# Editing a nanobody against an antibiotic biosynthesis monooxygenase

Our target is an antibiotic biosynthesis monooxygenase from Micrococcales: MFARVSTYQPGPGSSGAPTDDTVSRVLQLPGCLGIYYLLGKDNKSLSISLWEDQEALAGSEEAATKIRTETSAEQHMQILGVEEYEVLTRQLKG

Our starting binder is a 124-residue nanobody: QVQLVESGGGLVQAGGSLRLSCAASRRTDDILIMAWFRQAPGKEREFVAKILWALGGTTYGDSVKGRFTISRDKGKNTVYLQMDSLKPEDTAVYYCAAVRGFGGGSLEEYYDYWGQGTQVTVSS

In silico complex, binder last:
């Protein structure tokens, strides 16, 4: 399992919240297992997308970049970085 | 559907203070962000302040930083805007806005829900 973590700085008036369309476009990408959107106290936000394997992570790069660029422009957000991770453990209650 | 109702607007002298309230019609446990915007006649809508509902983190527009304070009361489903050291240039209609979490609506200019607005007039 792999993750792509994108970090953003929303403009002051931006909510930083994704649209339903944005979420659906990511979830429809092959091998996508889910996505989290997070907003912190310091007006800094993250997206964490989860991918079933390294091929799905790599194969999604172009589409994910397009979605991220379009969403950030629409919502007046600066993209601060994009990083990729291997998930070492996942434990969810329930 | 969430309905937002602003109150507390009015006429105030420069240097004075005013407190706006915005009540949400539903429980706010699925509200992520509440915010204030304002629009003066002939001007674009301007961001004033926002607050993260759960965590309490705040962000202010440059023109109001240090003078205005956003806060919330979770028990009353209400956000407040304390406006101190008011200036004639603060004259505007003030709008409450909200972002709802999980299963939220569509993005319209960053926020899902908008109030009808309350007039604030600062006389010199």
């Amino acid at each position: 399992m792999f993750a792509r973590v994108s970090t953003y700085q929303p403009g002051p008036g931006s909510s930083g919240a994704p649209t339903d369309d944005t979420v659906s476009r990511v979830l429809q990408l092959p091998g996508c297992l889910g996505i989290y959107y997070l907003l912190g106290k310091d007006n800094k936000s993250l997206s964490i997308s989860l991918w079933e394997d390294q091929e799905a992570l790599a194969g999604s790069e172009e589409a994910a970049t397009k979605i991220r660029t379009e969403t950030s422009a629409e919502q007046h957000m600066q993209i601060l970085g994009v990083e990729e991770y291997e998930v070492l453990t996942r434990q969810l209650k329930g | 559907q969430v309905q937002l109702v602003e109150s507390g607007g009015g006429l105030v002298q420069a240097g004075g203070s005013l407190r706006l309230s915005c009540a949400a019609s539903r429980r706010t446990d699925d509200i992520l962000i509440m915010a204030w915007f304002r629009q003066a006649p002939g001007k674009e809508r301007e961001f004033v302040a926002k607050i993260l509902w759960a965590l309490g983190g705040t962000t202010y527009g440059d023109s109001v930083k240090g003078r205005f304070t956003i806060s919330r009361d979770k028990g009353k489903n209400t956000v407040y805007l304390q406006m101190d050291s008011l200036k004639p240039e603060d004259t505007a209609v003030y709008y409450c806005a909200a972002v709802r979490g999980f299963g939220g609506g569509s993005l319209e200019e960053y926020y899902d829900y908008w109030g009808q607005g309350t007039q604030v007039t600062v006389s010199s």

The site centres on a target loop running from G11 to T19, rich in glycine, proline and serine. Around it lie the target's helical D20 and V23, the stretch from L39 to N43, and E74, Q75 and H76. Numbering is sequential along each chain and follows no antibody scheme.

Every structure and binding effect here is computed, and none is measured. We compare each candidate with the current lead, beginning with the starting nanobody, which the model cannot place reliably on the target.

## I33L and V99A

We begin with I33L in CDR1 and V99A in CDR3, and computed binding goes up. The nanobody now has a defined pose, with L33 resting against target S15 and A99 just grazing it. The reshaped and shortened side chains may accommodate the target loop better, though we cannot separate their effects. Both edits carry forward.

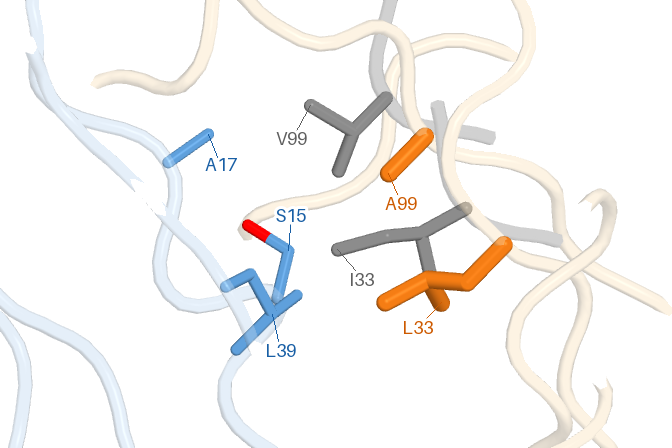
I33L and V99A near target S15, A17 and L39, with old side chains in gray, new ones in orange and target residues in blue. Here and below, any dashes link polar atoms that lie close in one sampled model; the description keeps to bonds found in a majority of the models.

## L32R and Y110F

Pairing L32R in CDR1 with Y110F in CDR3 is predicted to weaken binding. In the current lead, L32 lies against target L39, while Y110 leans on target Q75 and hydrogen-bonds through its backbone to target S15. The candidate has no dependable pose. A charge beside a leucine could be the cost, as could the missing hydroxyl. We keep neither edit.

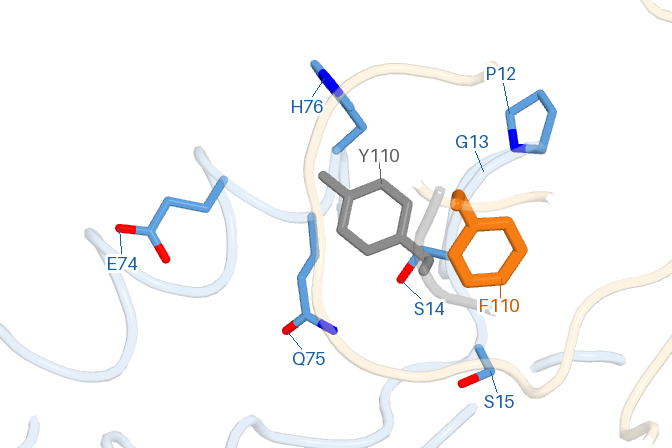
Y110F with target P12 to S15 and E74 to H76.

## G105N and Y110L

With G105N and Y110L, both in CDR3, computed binding is about the same, so the current lead stays. Binder position 105 makes no lasting contact either way. L110 preserves the backbone bond to target S15 and the contact with target Q75, suggesting that neither requires an aromatic ring.

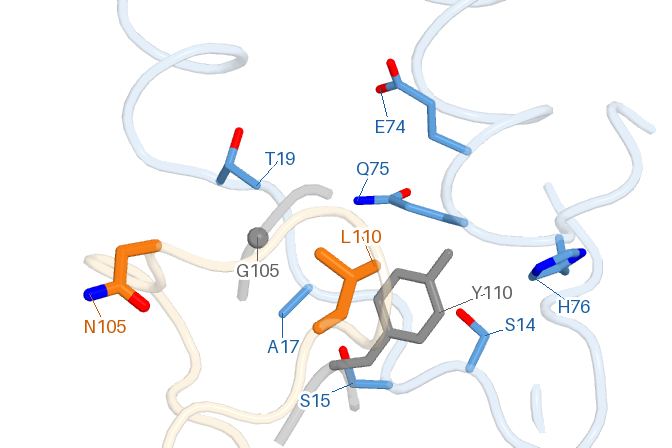
G105N and Y110L with target residues including S15, T19 and Q75.

## T59F

The single CDR2 edit T59F leaves the nanobody less likely to bind, by the model. T59 sits against the ring of target P12, and with phenylalanine the placement becomes uncertain. Aromatic rings often pair well with proline, but this spot may lack the room. Threonine stays.

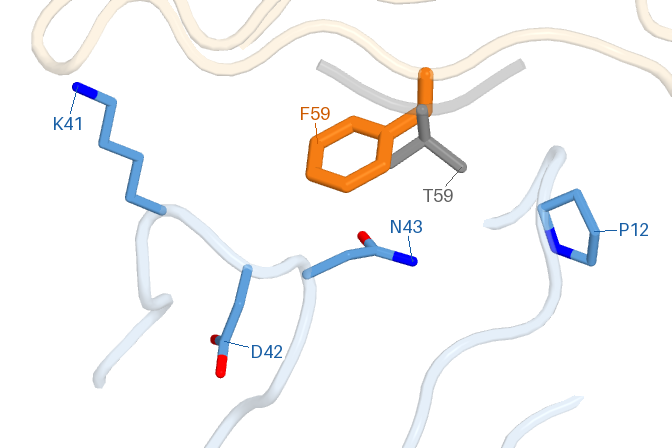
T59F with target P12 and K41 to N43.

## K50Q and S106H

Next come K50Q in CDR2 and S106H in CDR3, and computed binding goes down sharply. K50 hydrogen-bonds to target N43 and the backbone of target P12 and S14, whereas S106 only brushes target T19. Losing lysine's reach and charged tip is a plausible cause, but we have two edits and no trustworthy new pose. Both are dropped.

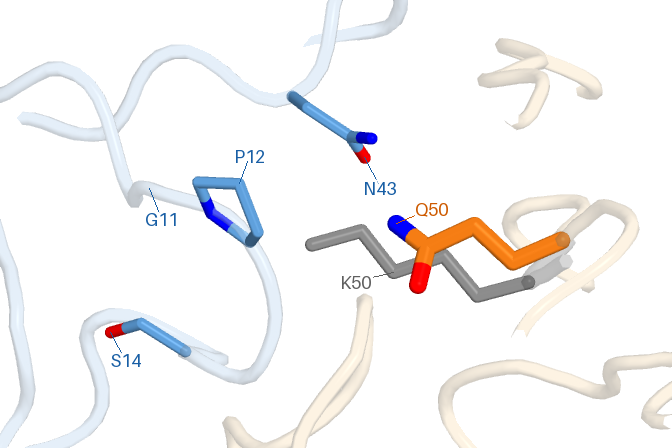
K50Q with target G11, P12, S14 and N43.

## Y110K

With Y110K alone, the nanobody is predicted to bind more tightly. The backbone bond to target S15 survives, while the side chain leaves target Q75 to lie along A17, P18 and T19. Elsewhere, binder G104 gains a backbone-to-backbone bond with target D20, and binder E109 meets target S14 and bonds to its backbone. Lysine's long, flexible chain may let CDR3 settle closer to the loop. This becomes the current lead.

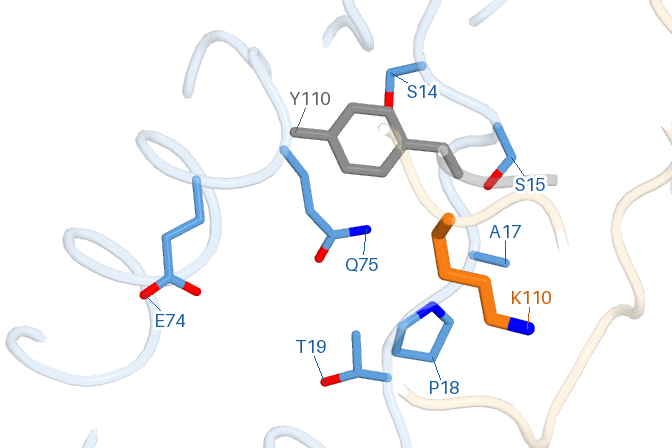
Y110K with target residues including S15, A17 to T19 and Q75.

## L32E and L52F

When L32E is combined with L52F in CDR2, the modelled interface deteriorates badly. Both original leucines touch target L39, and the candidate cannot be placed with confidence. This nonpolar patch may resist glutamate's charge, phenylalanine's bulk, or both. The leucines stay.

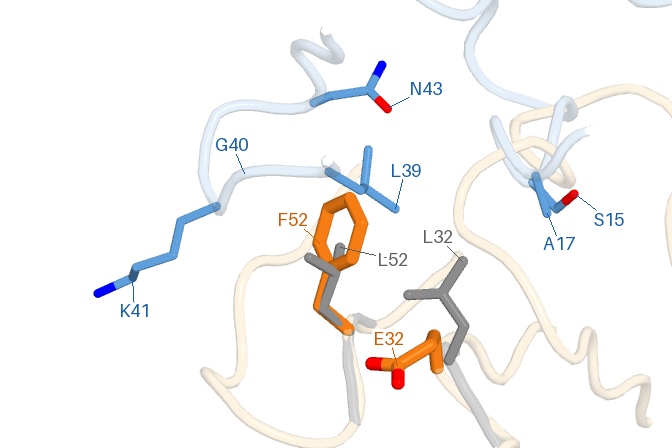
L32E and L52F, laid onto the earlier design's pose, with target residues including A17 and L39 to K41.

## L52F and K110L

Now L52F comes with K110L, and the candidate is predicted to bind far more weakly. The edits alter the side chains facing target L39 and target A17 to T19, and no reliable pose emerges. L52F is common to two large setbacks, which makes it suspect, but it is isolated in neither. The current lead stands.

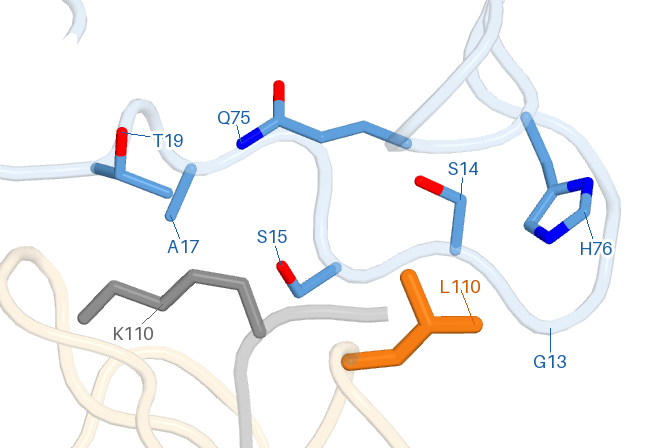
K110L with target residues including S15, A17, T19 and Q75.

## G101P and E108D

The CDR3 edits G101P and E108D are predicted to strengthen binding. P101 skims target A17 and P18 just as glycine does, and D108 lightly meets target E74 to H76, where E108 has no steady partner. Binder F102 gains contact with target D20. However, G103 loses its bond to target D20, E109 its bond to target S14, and K110 its contact with target P18.

This mixed exchange does not explain the gain, though proline may usefully stiffen CDR3. Both edits join the current lead.

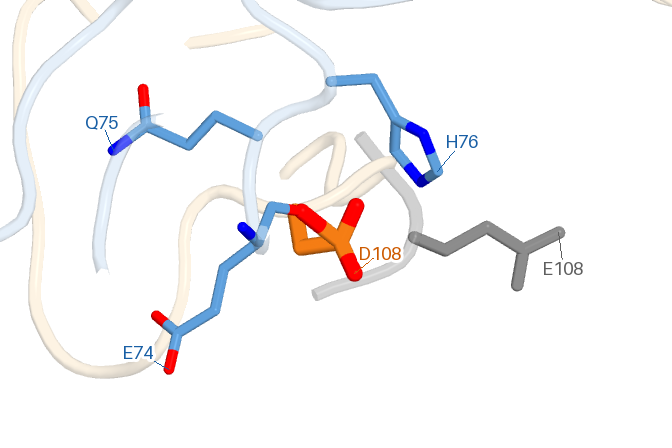
E108D with target E74, Q75 and H76, the old binder laid onto the new pose.

## P101Q and Y111I

With P101Q and Y111I in CDR3, computed binding falls steeply. P101 has only glancing contacts, but Y111 lies against target S15 and hydrogen-bonds to the backbone of target G13, a bond that isoleucine's side chain cannot make. The candidate has no settled pose, and lost proline rigidity may also contribute. We discard the pair.

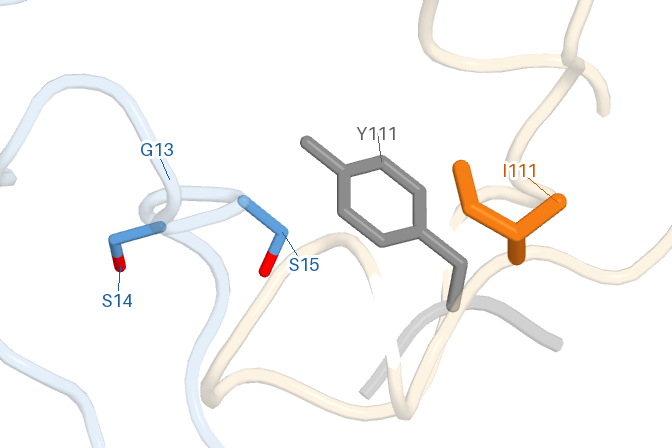
Y111I with target G13, S14 and S15.

## L32A and D108E

The candidate carrying L32A and D108E is about as likely to bind, by the model, and is not adopted. A32 scarcely reaches target L39, while E108 rests on target H76. Binder K50 adds contacts with target G11 and P12, and binder L52 with target G40. These gains may offset the smaller side chain at 32.

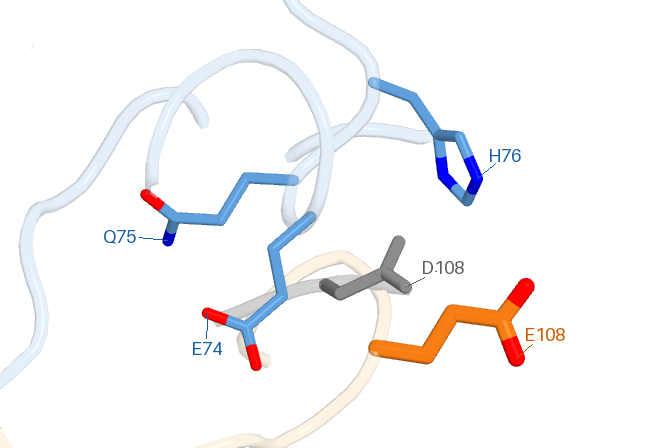
D108E with target E74, Q75 and H76.

## K50Y and K110T

Together, K50Y and K110T are predicted to weaken binding greatly. Y50 touches target N43 but makes none of lysine's hydrogen bonds. Binder position 110 has only faint contacts on either side of this comparison. Binder T59, F102 and Y111 also lose their hold on target P12, D20 and S15, respectively. This again suggests that K50 anchors the loop, without isolating it. Both lysines stay.

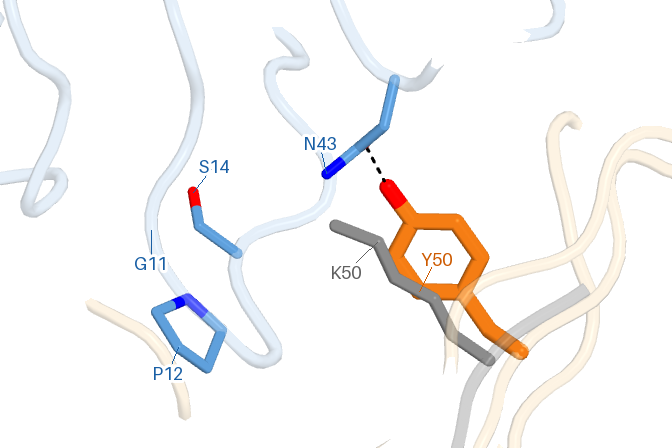
K50Y with target G11, P12, S14 and N43.

## F102L and E109L

We turn to F102L and E109L in CDR3, and the modelled interface improves. L102 retains the contacts with target D20 and V23 and adds P18 and T19. L109 retains target H76, spreads onto target G13 and S14, and hydrogen-bonds through its backbone to target S15, including that residue's backbone.

Leucine's side chain cannot form such bonds, so it probably helps by seating the main chain against the loop. The pair shares the credit and enters the current lead.

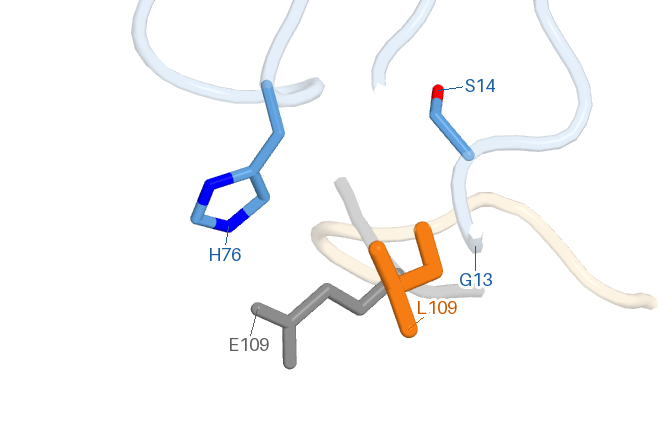
E109L with target G13, S14 and H76.

## L33F and L109R

After L33F and L109R, the nanobody is far less likely to bind, by the model. F33 still meets target S15 and now reaches target L39. R109 holds its loop contacts and backbone bonds but loses target H76. Such modest changes do not account for so large a drop, although crowding or a poorly accommodated charge might. Neither edit is kept.

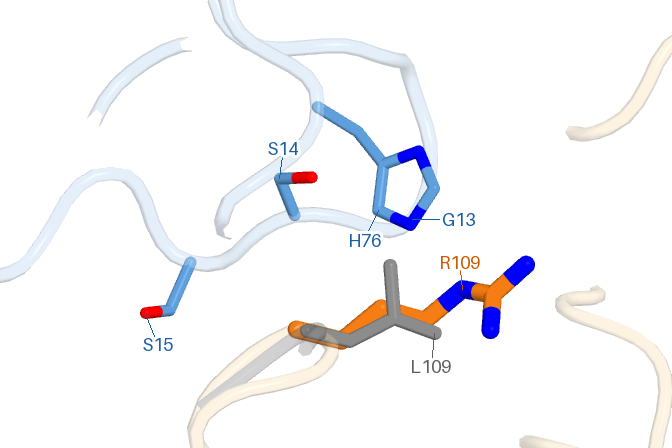
L109R with target G13 to S15 and H76.

## K110Y and Y111V

Introducing K110Y with Y111V sends computed binding down a long way. Both positions disengage, giving up their bonds to target S15 and G13. Binder L102 also leaves target T19, and the main-chain pairings of G103 with target D20 and L109 with target S15 disappear. These neighbours appear to support much of CDR3's grip, and they remain unedited.

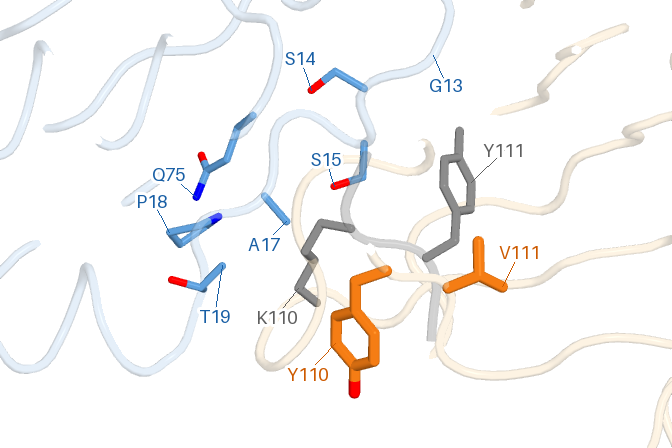
K110Y and Y111V with target G13 to S15, A17 to T19 and Q75.

## G57D

On its own, G57D in CDR2 is predicted to weaken binding. Glycine only brushes target K41. Aspartate presses against it and bonds to the backbone of target D42, but also comes near D42's negative charge, while binder L55 loses contact with target K41. Repulsion and lost packing seem to outweigh a new hydrogen bond. Glycine stays.

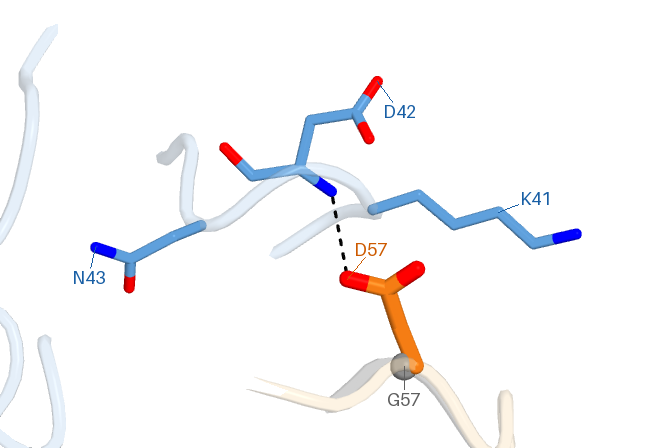
G57D with target K41, D42 and N43.

## L32M and Y111S

With L32M and Y111S, the modelled interface deteriorates severely. M32 adds target S15 to the existing contacts with target A17 and L39, but S111 holds nothing steadily, and the pose shifts. Binder K50 and G104 gain contacts, while L102 leaves target T19 and V23 and G103 loses its bond to target D20. Losing tyrosine is the likelier cause, given the earlier candidates. We keep the current lead.

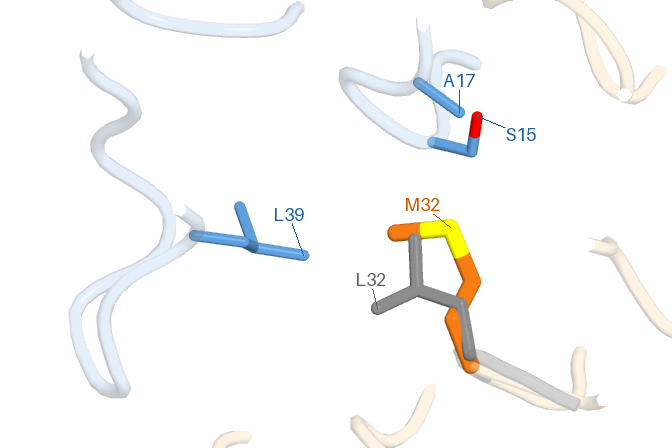
L32M with target S15, A17 and L39.

## G105A

The edit G105A leaves computed binding essentially unchanged. Alanine's methyl group grazes target T19 and D21, where glycine has no steady contact. This position seems to lie at the rim of the interface, and the edit is not carried forward.

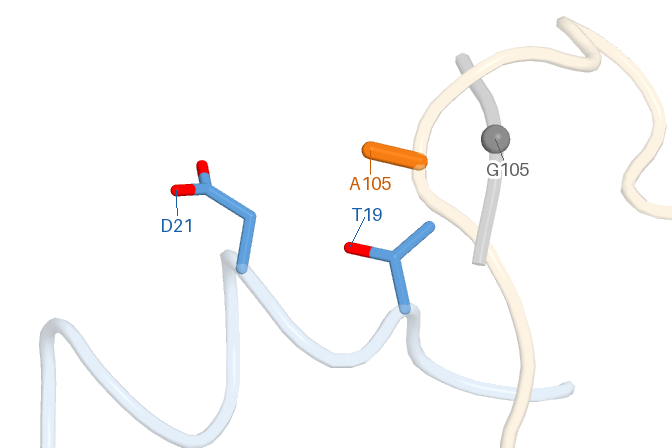
G105A with target T19 and D21.

## L55N and Y111I

Combining L55N in CDR2 with Y111I gives a candidate predicted to bind much more weakly. It replaces the leucine lying against target G40 and K41 and the tyrosine bonded to target G13, and the model finds no convincing placement. Either loss could matter, and neither edit is retained.

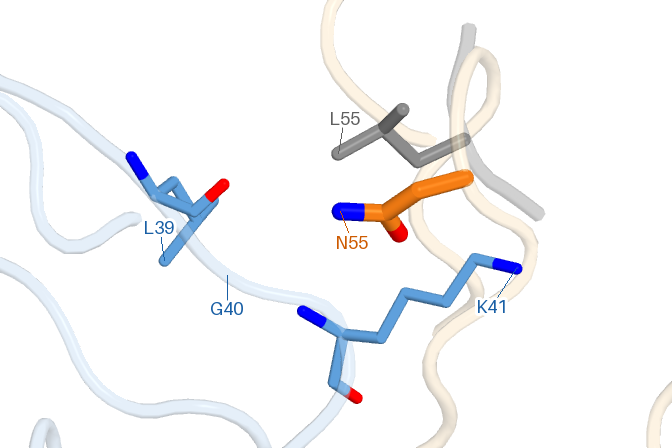
L55N with target L39, G40 and K41.

## I33L, V99A, G101P, F102L, E108D, E109L and Y110K together

The best design overall is the one reached with F102L and E109L: QVQLVESGGGLVQAGGSLRLSCAASRRTDDILLMAWFRQAPGKEREFVAKILWALGGTTYGDSVKGRFTISRDKGKNTVYLQMDSLKPEDTAVYYCAAARPLGGGSLDLKYDYWGQGTQVTVSS

It carries seven edits, has a confidently modelled interface, and is predicted to bind far more tightly than the starting nanobody.

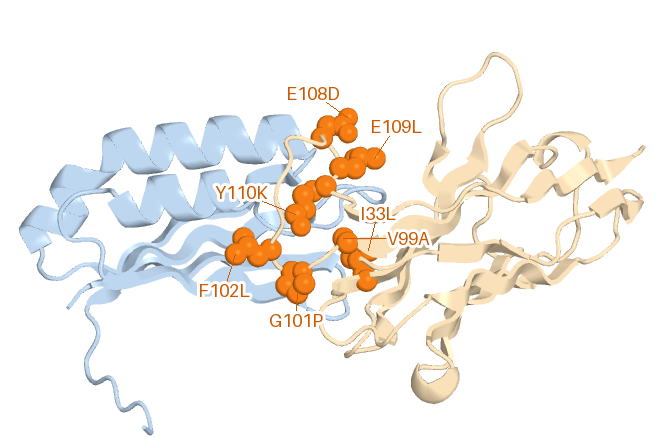
The whole final complex, with the target in pale blue, the binder in pale orange and side chains that differ from the start as orange spheres.

So what does this target want? The predictions favor a binder that grips its G11 to T19 loop, where small side chains leave the backbone accessible. Binder K50 and Y111 hydrogen-bond to that backbone, and every candidate replacing either fares much worse, though always alongside another edit. Flexible lysine is favored over tyrosine at binder position 110, the one gain traced to a single edit. Leucines at 102 and 109 are favored as a pair, with the binder's main chain bonding to target S15 and D20.

Around that core, the predictions favor moderately sized, mostly nonpolar side chains. Binder L32, L52 and L55 cover target L39 to K41, L33 meets target S15, and T59 joins framework F47 against target P12. Binder position 105 appears tolerant.

The predictions argue against a bulky ring at binder position 59 and an acid at 57, beside target D42. Less certainly, because those edits come in pairs, they also discourage aromatic bulk at binder positions 33 and 52 and charge at 32 and 109.